# Design review: a minibinder for a ribonuclease HI family protein

The target is a ribonuclease HI family protein from Desulfomonile tiedjei.

Target sequence: MSCKAYFDGSCFLNYCAIGYVIRDRDGFPVCRASEFAGRGDALKAEYLALVAVVERLTFLRINEATIHGDSRTVICQVNGQMNTRNSNRFLELIMRLRRFFLENPGWRLKWIPRQENGQADALATEGLNGVKRSKWNRLRPSSDPEQSLWSSA

Starting binder: MLSPFEILLEIQQRTAKFLYDLVNDDDDDDDDDDDDDIVVFIRIEINAGGTVYVFNFYFYRRLRRR

Here is the predicted structure of the unmutated complex.
Amino acid sequence: MSCKAYFDGSCFLNYCAIGYVIRDRDGFPVCRASEFAGRGDALKAEYLALVAVVERLTFLRINEATIHGDSRTVICQVNGQMNTRNSNRFLELIMRLRRFFLENPGWRLKWIPRQENGQADALATEGLNGVKRSKWNRLRPSSDPEQSLWSSA
Amino acid sequence: MLSPFEILLEIQQRTAKFLYDLVNDDDDDDDDDDDDDIVVFIRIEINAGGTVYVFNFYFYRRLRRR
């Protein structure tokens, strides 16, 4: 009955990406995602990953889920275990996320250690592959056949 | 119960929003010397009713540094 979801954000040189996986109770993956998420920092990426996974759960009409993340700040803010200052740059996202959980009482948000969030981390990191590949290309010596990859399209 | 059309439309709409945000992320102080050429990567897999729906999008963009 209950699905399990895992989310993570990743950031490299102020570019963000997100990853998440949603599994049914038998462990079968009903959704996996790896997405570039624009500019930001590591904390922004974590919030964006949670937004992405709760929007996906809503789209998939999943009413029962435990949603796992490894950012204590994000978990505590969204679960209401921390006061959110009006000056918090994520105030709107936090309130929106809290509303998602109020409207979906079958969803729970749970903290887990980073070593238990490996697939979501890998998916988020994959979403940065285009950034890392581009930055690496700019730093390499000019005799690299990787230049021809871009010219062949 | 989700139809294949609903799944594909949602993935397309998510991608369009994502690309919109990338194109319109230029309201900061700029650093004219350090524009980045990146490959925007999006992969979403949805498994529904025994069918795997995959959206896989690679997009070359020039992004300004902040």
């Amino acid at each position: 009955m209950s699905c399990k979801a895992y989310f993570d954000g990743s950031c490299f040189l102020n570019y963000c990406a997100i990853g998440y996986v949603i599994r049914d109770r038998d462990g079968f993956p009903v959704c996996r995602a790896s997405e570039f998420a624009g500019r930001g920092d590591a904390l922004k990426a974590e919030y964006l990953a949670l937004v992405a996974v709760v929007e996906r759960l809503t789209f998939l009409r999943i009413n029962e889920a435990t949603i796992h993340g490894d950012s204590r700040t994000v978990i505590c803010q969204v679960n209401g275990q921390m006061n959110t200052r009006n000056s918090n740059r994520f105030l709107e996202l936090i309130m929106r996320l809290r509303r998602f959980f109020l409207e979906n009482p079958g969803w729970r948000l749970k903290w887990i250690p980073r070593q238990e969030n490996g697939q979501a981390d890998a998916l988020a990191t994959e979403g940065l592959n285009g950034v890392k590949r581009s930055k690496w290309n700019r730093l390499r010596p000019s005799s690299d056949p990787e230049q021809s990859l871009w010219s062949s399209a | 119960m989700l139809s294949p059309f609903e799944i594909l439309l949602e993935i397309q709409q998510r991608t369009a929003k994502f690309l919109y945000d990338l194109v319109n992320d230029d309201d900061d102080d700029d650093d004219d010397d350090d524009d980045d050429d990146i490959v925007v990567f999006i992969r979403i897999e949805i498994n529904a009713g025994g069918t795997v729906y995959v959206f896989n999008f690679y997009f070359y963009r020039r992004l300004r540094r902040r």

All structures and binding outcomes here are computed predictions, not measurements.

## 1. L2W and D35W

Binder Leu2, in the opening loop, rests against target Phe59, Leu60 and Arg61, while Asp35, in the binder's first strand, makes a backbone hydrogen bond to target Arg138. Predicted binding is improved, and the mutant becomes the running best.

Trp2 retains target Phe59 and Leu60, and Trp35 finds no lasting partner. A broader ring on that hydrophobic pair may help, though neither substitution is tested alone.

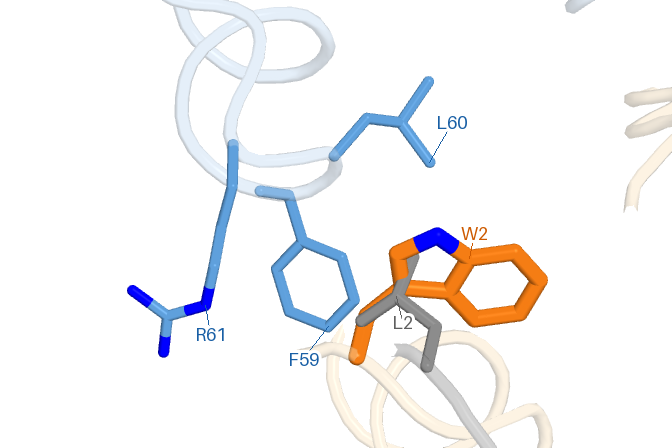
L2W beside target Phe59, Leu60 and Arg61, with the old side chain gray, the new one orange and target residues blue. In every panel, a dashed line is a polar contact in that particular model; the text counts only contacts that most of the models share.

## 2. V23A and D37V

Binder Val23, in the helix, has no regular contact with the target; first-strand Asp37 grazes target Gly130 and Lys132. This mutant is a poorer predicted binder and is dropped.

The binder shifts. Val37 makes a backbone hydrogen bond to target Ser134, but its neighbors lose hydrogen bonds to target Tyr15 and Gly130, suggesting a less well seated strand.

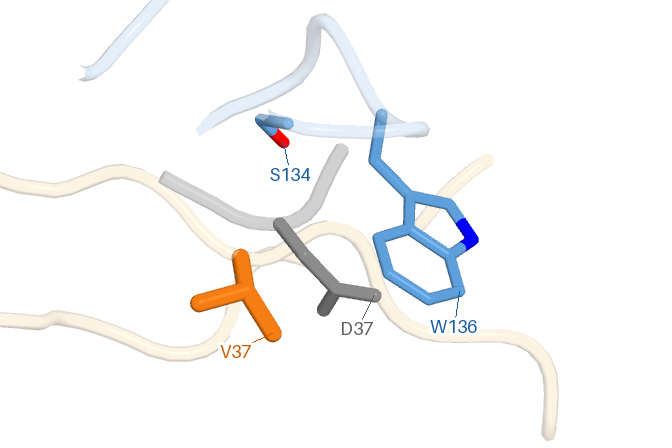
D37V near target Ser134 and Trp136, with the old binder overlaid on the new pose.

## 3. I44Y and N47P

In the binder's first strand, Ile44 lies against target Ala33 and Glu35. Binder Asn47 touches target Phe28 and Val30 and hydrogen-bonds to the target backbone at Pro29 and Val30. Computed binding goes down sharply, and the running best stands.

The mutant cannot be placed reliably on the target. Proline lacks the backbone NH used in strand pairing, making it a plausible cause, although tyrosine's bulk may contribute.

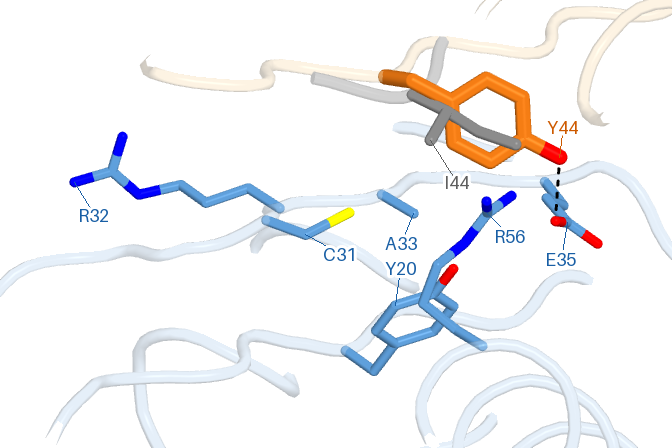
I44Y among target Tyr20, Ala33, Glu35 and Arg56.

## 4. E10Y and I46V

Glu10, on the binder's helix, forms a salt bridge with target Arg56 while sitting near the like-charged target Glu55. First-strand Ile46 touches target Leu60. The pair is expected to hurt badly and is not kept.

No dependable bound arrangement emerges. Removing a charge pair while shrinking a hydrophobic side chain may loosen the hold on this target helix.

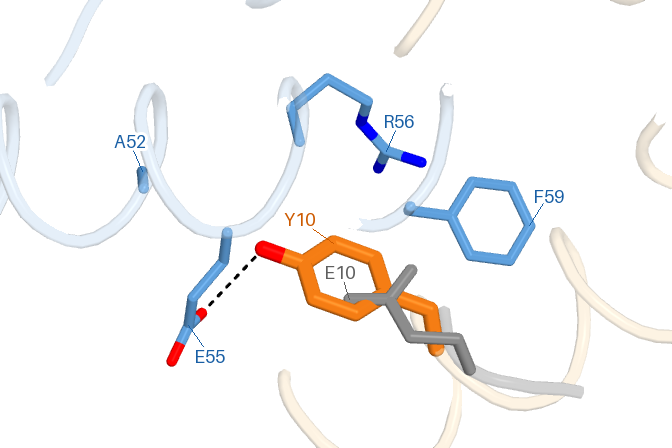
E10Y with target Ala52, Glu55, Arg56 and Phe59.

## 5. W2P, V23A, I38V and Y58E

Binder Trp2 covers target Phe59 and Leu60, and first-strand Ile38 meets target Tyr15, Phe36 and Val131. Binder Val23 and second-strand Tyr58 have no persistent target partners. The result is a better predicted binder, so all four substitutions carry forward.

Pro2 and Val38 keep their predecessors' partners, suggesting that smaller nonpolar side chains suffice. Ala23 and Glu58 make no steady contact. Binder Glu6 regains a salt bridge to target Arg61, lost in the first mutant, which may contribute; no single substitution can be credited.

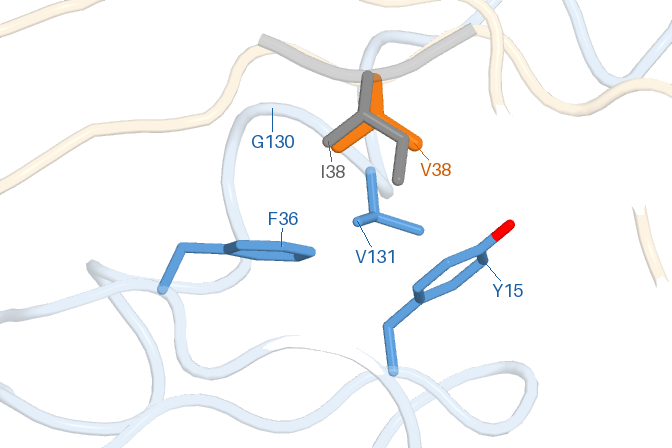
I38V beside target Tyr15, Phe36, Gly130 and Val131.

## 6. L19F and V39E

Leu19, in the binder's helix, does not engage the target, whereas first-strand Val39 lies on target Gly130. Predicted binding is reduced, and both substitutions are left behind.

Glu39 keeps that contact and adds a salt bridge to target Arg133 and a backbone hydrogen bond to target Ser134. These gains do not explain the decline.

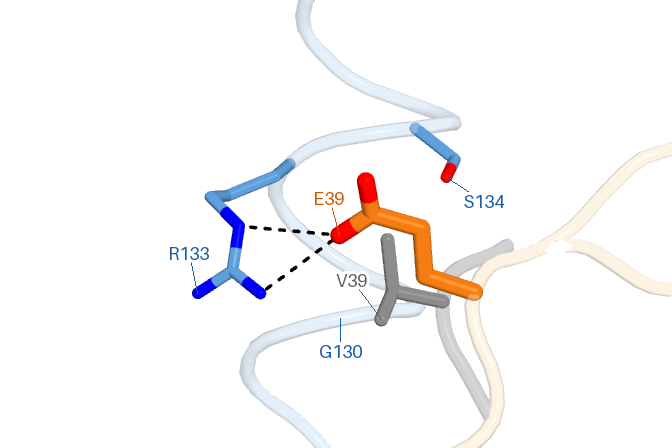
V39E near target Gly130, Arg133 and Ser134.

## 7. P2W, I7W, D37W and R64V

Binder Pro2 touches target Phe59 and Leu60, with helix residue Ile7 also on Phe59. Binder Asp37 and second-strand Arg64 make backbone hydrogen bonds to target Ser134 and Arg39, respectively. A far poorer predicted binder results, leaving the running best in place.

Its position is too uncertain to assign contacts. Trp2 has been accommodated before, so suspicion falls on the others, perhaps on Trp7 crowding it around target Phe59.

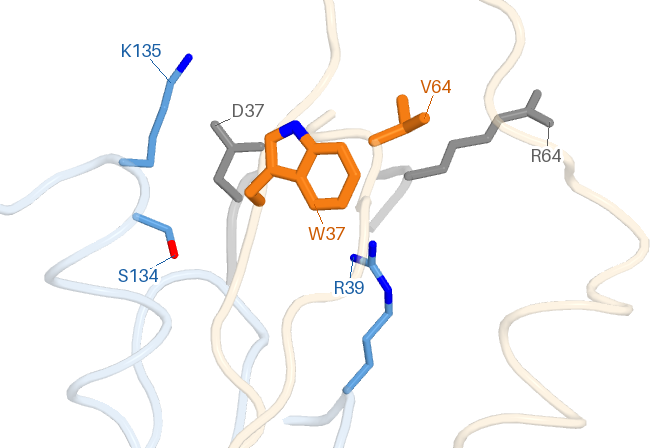
D37W and R64V with target Arg39, Ser134 and Lys135.

## 8. E10Y and I42T

Binder Glu10 pairs with target Arg56 and leans on target Phe59; first-strand Ile42 contacts target Glu35. Computed binding goes down, and the mutant is set aside.

Tyr10 touches both of Glu10's partners and hydrogen-bonds to Arg56, while Thr42 still reaches target Glu35. A neutral hydrogen bond may be an inadequate replacement for the salt bridge, though threonine also makes the strand less hydrophobic.

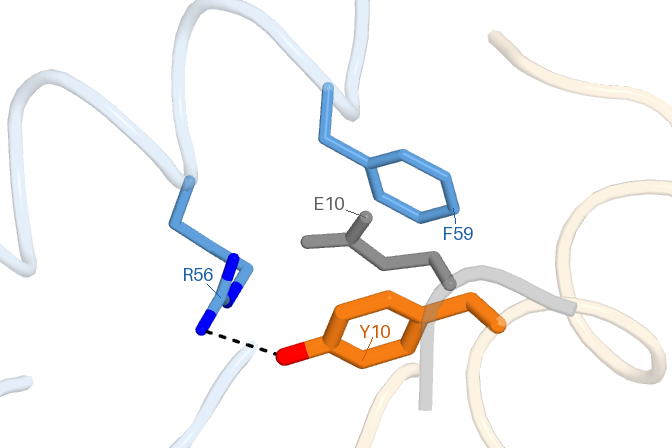
E10Y beside target Arg56 and Phe59.

## 9. I44Y and R66S

Binder Ile44 sits on target Ala33, and the binder's terminal Arg66 just brushes target Arg39. These substitutions are expected to hurt and are not adopted.

Tyr44 contacts target Ala33 and Arg56, and Ser66 remains marginal, so the contacts offer no clear cause. Tyr44 can evidently fit a modelled complex, which hints that proline drove the larger loss in mutant 3.

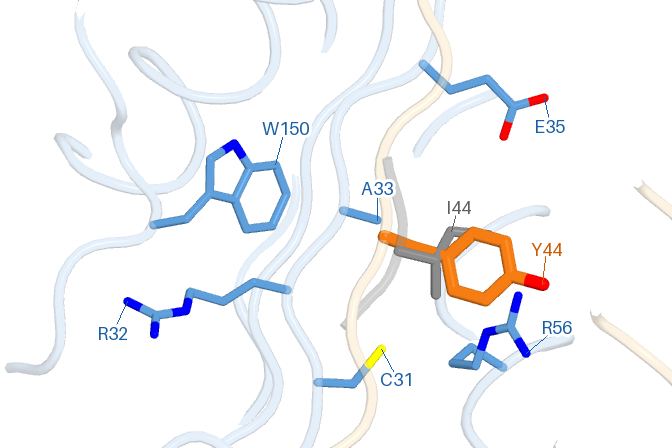
I44Y near target Ala33, Glu35, Arg56 and Trp150.

## 10. M1L and V38N

The binder's Met1 touches target Leu60, and its Val38 nestles among target Tyr15, Phe36 and Val131. Predicted binding is greatly reduced; the running best is retained.

Leu1 meets the target's own Met1. Asn38 leaves the hydrophobic cluster and only skims target Ser134, while binder Leu63 and Arg64 lose target Tyr15 and Arg39. A polar amide probably suits this site poorly, where both isoleucine and valine fit.

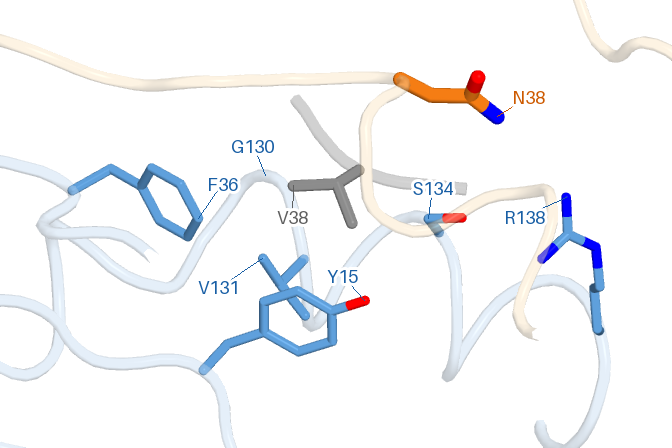
V38N with target Tyr15, Phe36, Val131 and Ser134.

## 11. F18W and E45K

Phe18, on the binder's helix, currently has no stable target contact. First-strand Glu45 holds target Arg32 through both backbone pairing and a salt bridge. Computed binding goes down steeply, and neither substitution stays.

The prediction settles on no trustworthy placement. Lysine would face a positive arginine, so repulsion is a likely cause, although the larger Trp18 could also matter.

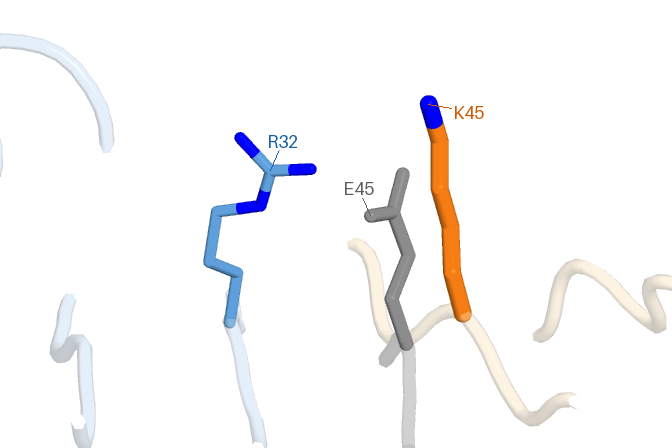
E45K beside target Arg32, with the mutant overlaid on the earlier design's pose.

## 12. E6A and R64V

Glu6, in the binder's helix, forms a salt bridge with target Arg61, and binder Arg64 has its backbone hydrogen bond to target Arg39. The mutant is a poorer predicted binder and is discarded.

The binder moves, leaving Ala6 scarcely touching target Phe59 and Val64 without a regular partner. Losing polar links at both ends of the interface may let it slide.

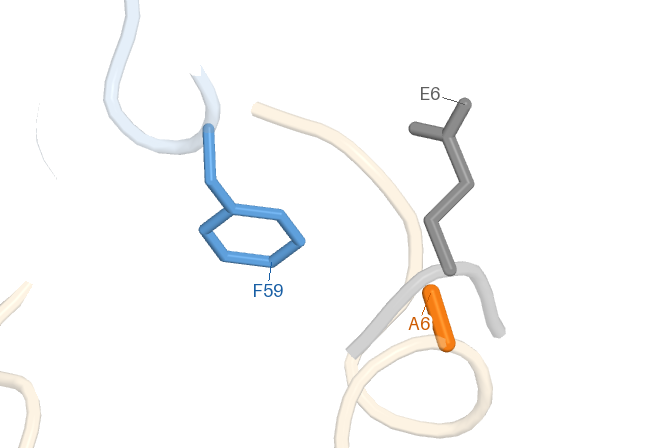
E6A near target Phe59, with the old binder superimposed on the new pose.

## 13. F18L and D36E

Binder Phe18 still lacks a lasting target contact, while first-strand Asp36 rests on target Tyr15 and hydrogen-bonds to it. Computed binding goes up, making this mutant the running best.

Leu18 reaches target Ala37. Glu36 keeps the Tyr15 interactions and adds salt bridges to target Lys135 and Arg138, and binder Arg14 gains one to target Glu55. Glutamate's extra reach may steady pairings that aspartate makes only in some designs, and leucine may seat the helix better; their effects cannot be separated.

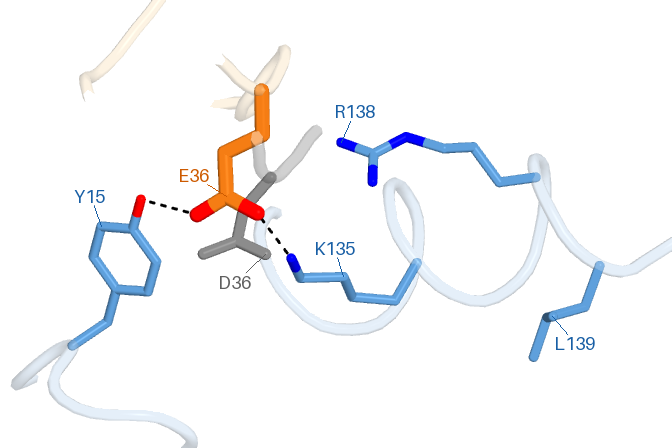
D36E among target Tyr15, Lys135, Arg138 and Leu139.

## 14. E10Y and K17S

Binder Glu10 bridges to target Arg56 and touches target Phe59; Lys17, further along the binder's helix, has no consistent partner. Predicted binding is much reduced, so the running best holds.

Tyr10 again trades the salt bridge for a hydrogen bond, Ser17 stays unengaged, and binder Leu18 loses target Ala37. E10Y has now fared worse with three different companions, suggesting that the negative charge matters.

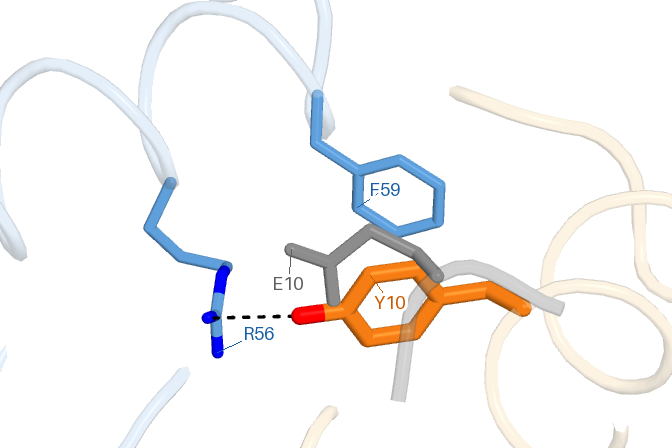
E10Y next to target Arg56 and Phe59.

## 15. I11L and V39L

Ile11, on the binder's helix, lightly touches target Arg56. Binder Val39 lies on target Gly130 and makes a backbone hydrogen bond to target Ser134. The combination is expected to hurt considerably and is dropped.

Leu11 remains peripheral, and Leu39 keeps the packing but loses the hydrogen bond. Both leucine and glutamate lack valine's strand-favoring beta branch, which might connect this result with mutant 6.

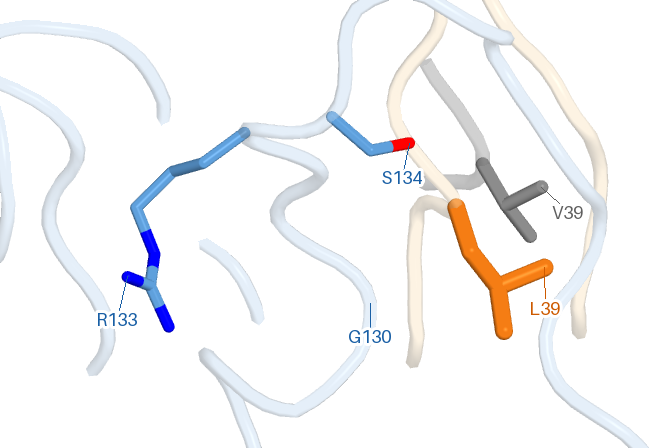
V39L beside target Gly130, Arg133 and Ser134.

## 16. I11L, E36D, D37V and A48L

Binder Ile11 grazes target Arg56, and binder Glu36 engages target Tyr15, Lys135 and Arg138. In the same binder strand, Asp37 has a backbone hydrogen bond to target Ser134, and Ala48 has no steady partner. This mutant is a much poorer predicted binder and is not carried forward.

Leu11 and Asp36 disengage, Val37 merely rests on target Ser134, and Leu48 brushes target Phe59 and Leu60. Binder Glu6 also loses its salt bridge. Aspartate is tolerated at position 36 in earlier designs, so shortening alone is unlikely to explain so large a loss.

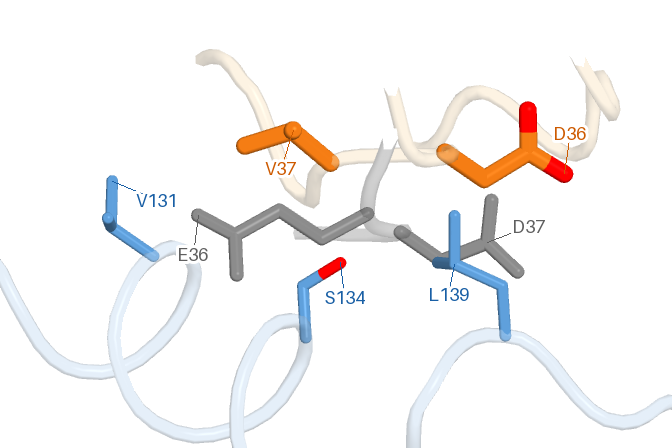
E36D and D37V near target Val131, Ser134 and Leu139, with the old binder overlaid on the new pose.

## The overall best and what the target wants

Mutant 13 is the overall best, a far better predicted binder than the start, with a confidently modelled interface. It carries L2P, F18L, V23A, D35W, D36E, I38V and Y58E.

Final binder: MPSPFEILLEIQQRTAKLLYDLANDDDDDDDDDDWEDVVVFIRIEINAGGTVYVFNFEFYRRLRRR

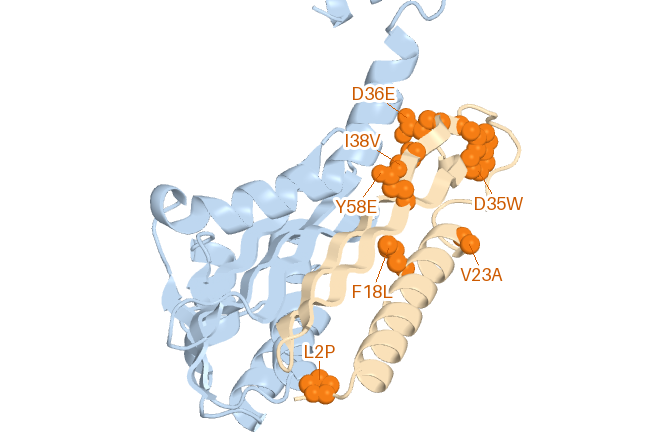
The final complex, with the target pale blue, the binder pale orange and side chains that differ from the start as orange spheres.

The predictions favor a binder strand that extends the target's sheet: binder Phe41, Arg43, Glu45 and Asn47 pair backbone to backbone with target Phe36, Ser34, Arg32 and Val30. Because substitutions always come in groups, the preferences at individual positions are inferences.

Acidic side chains are favored opposite the target's basic ones, with binder Glu6 facing Arg61, Glu10 facing Arg56, Glu45 facing Arg32, and Glu36 reaching Lys135 and Arg138. Compact nonpolar residues suit the packing sites: proline at binder position 2 on target Phe59 and Leu60, leucine at 18 on target Ala37, valine or isoleucine at 38 by target Tyr15 and Val131, and valine at 39 over target Gly130.

The predictions disfavor proline in the pairing strand, a polar residue at binder position 38, and removing or reversing those acidic charges. Mutants with hydrophobic replacements for binder Asp37 or Arg64, tyrosine at 44 or leucine at 11 also consistently lose predicted binding.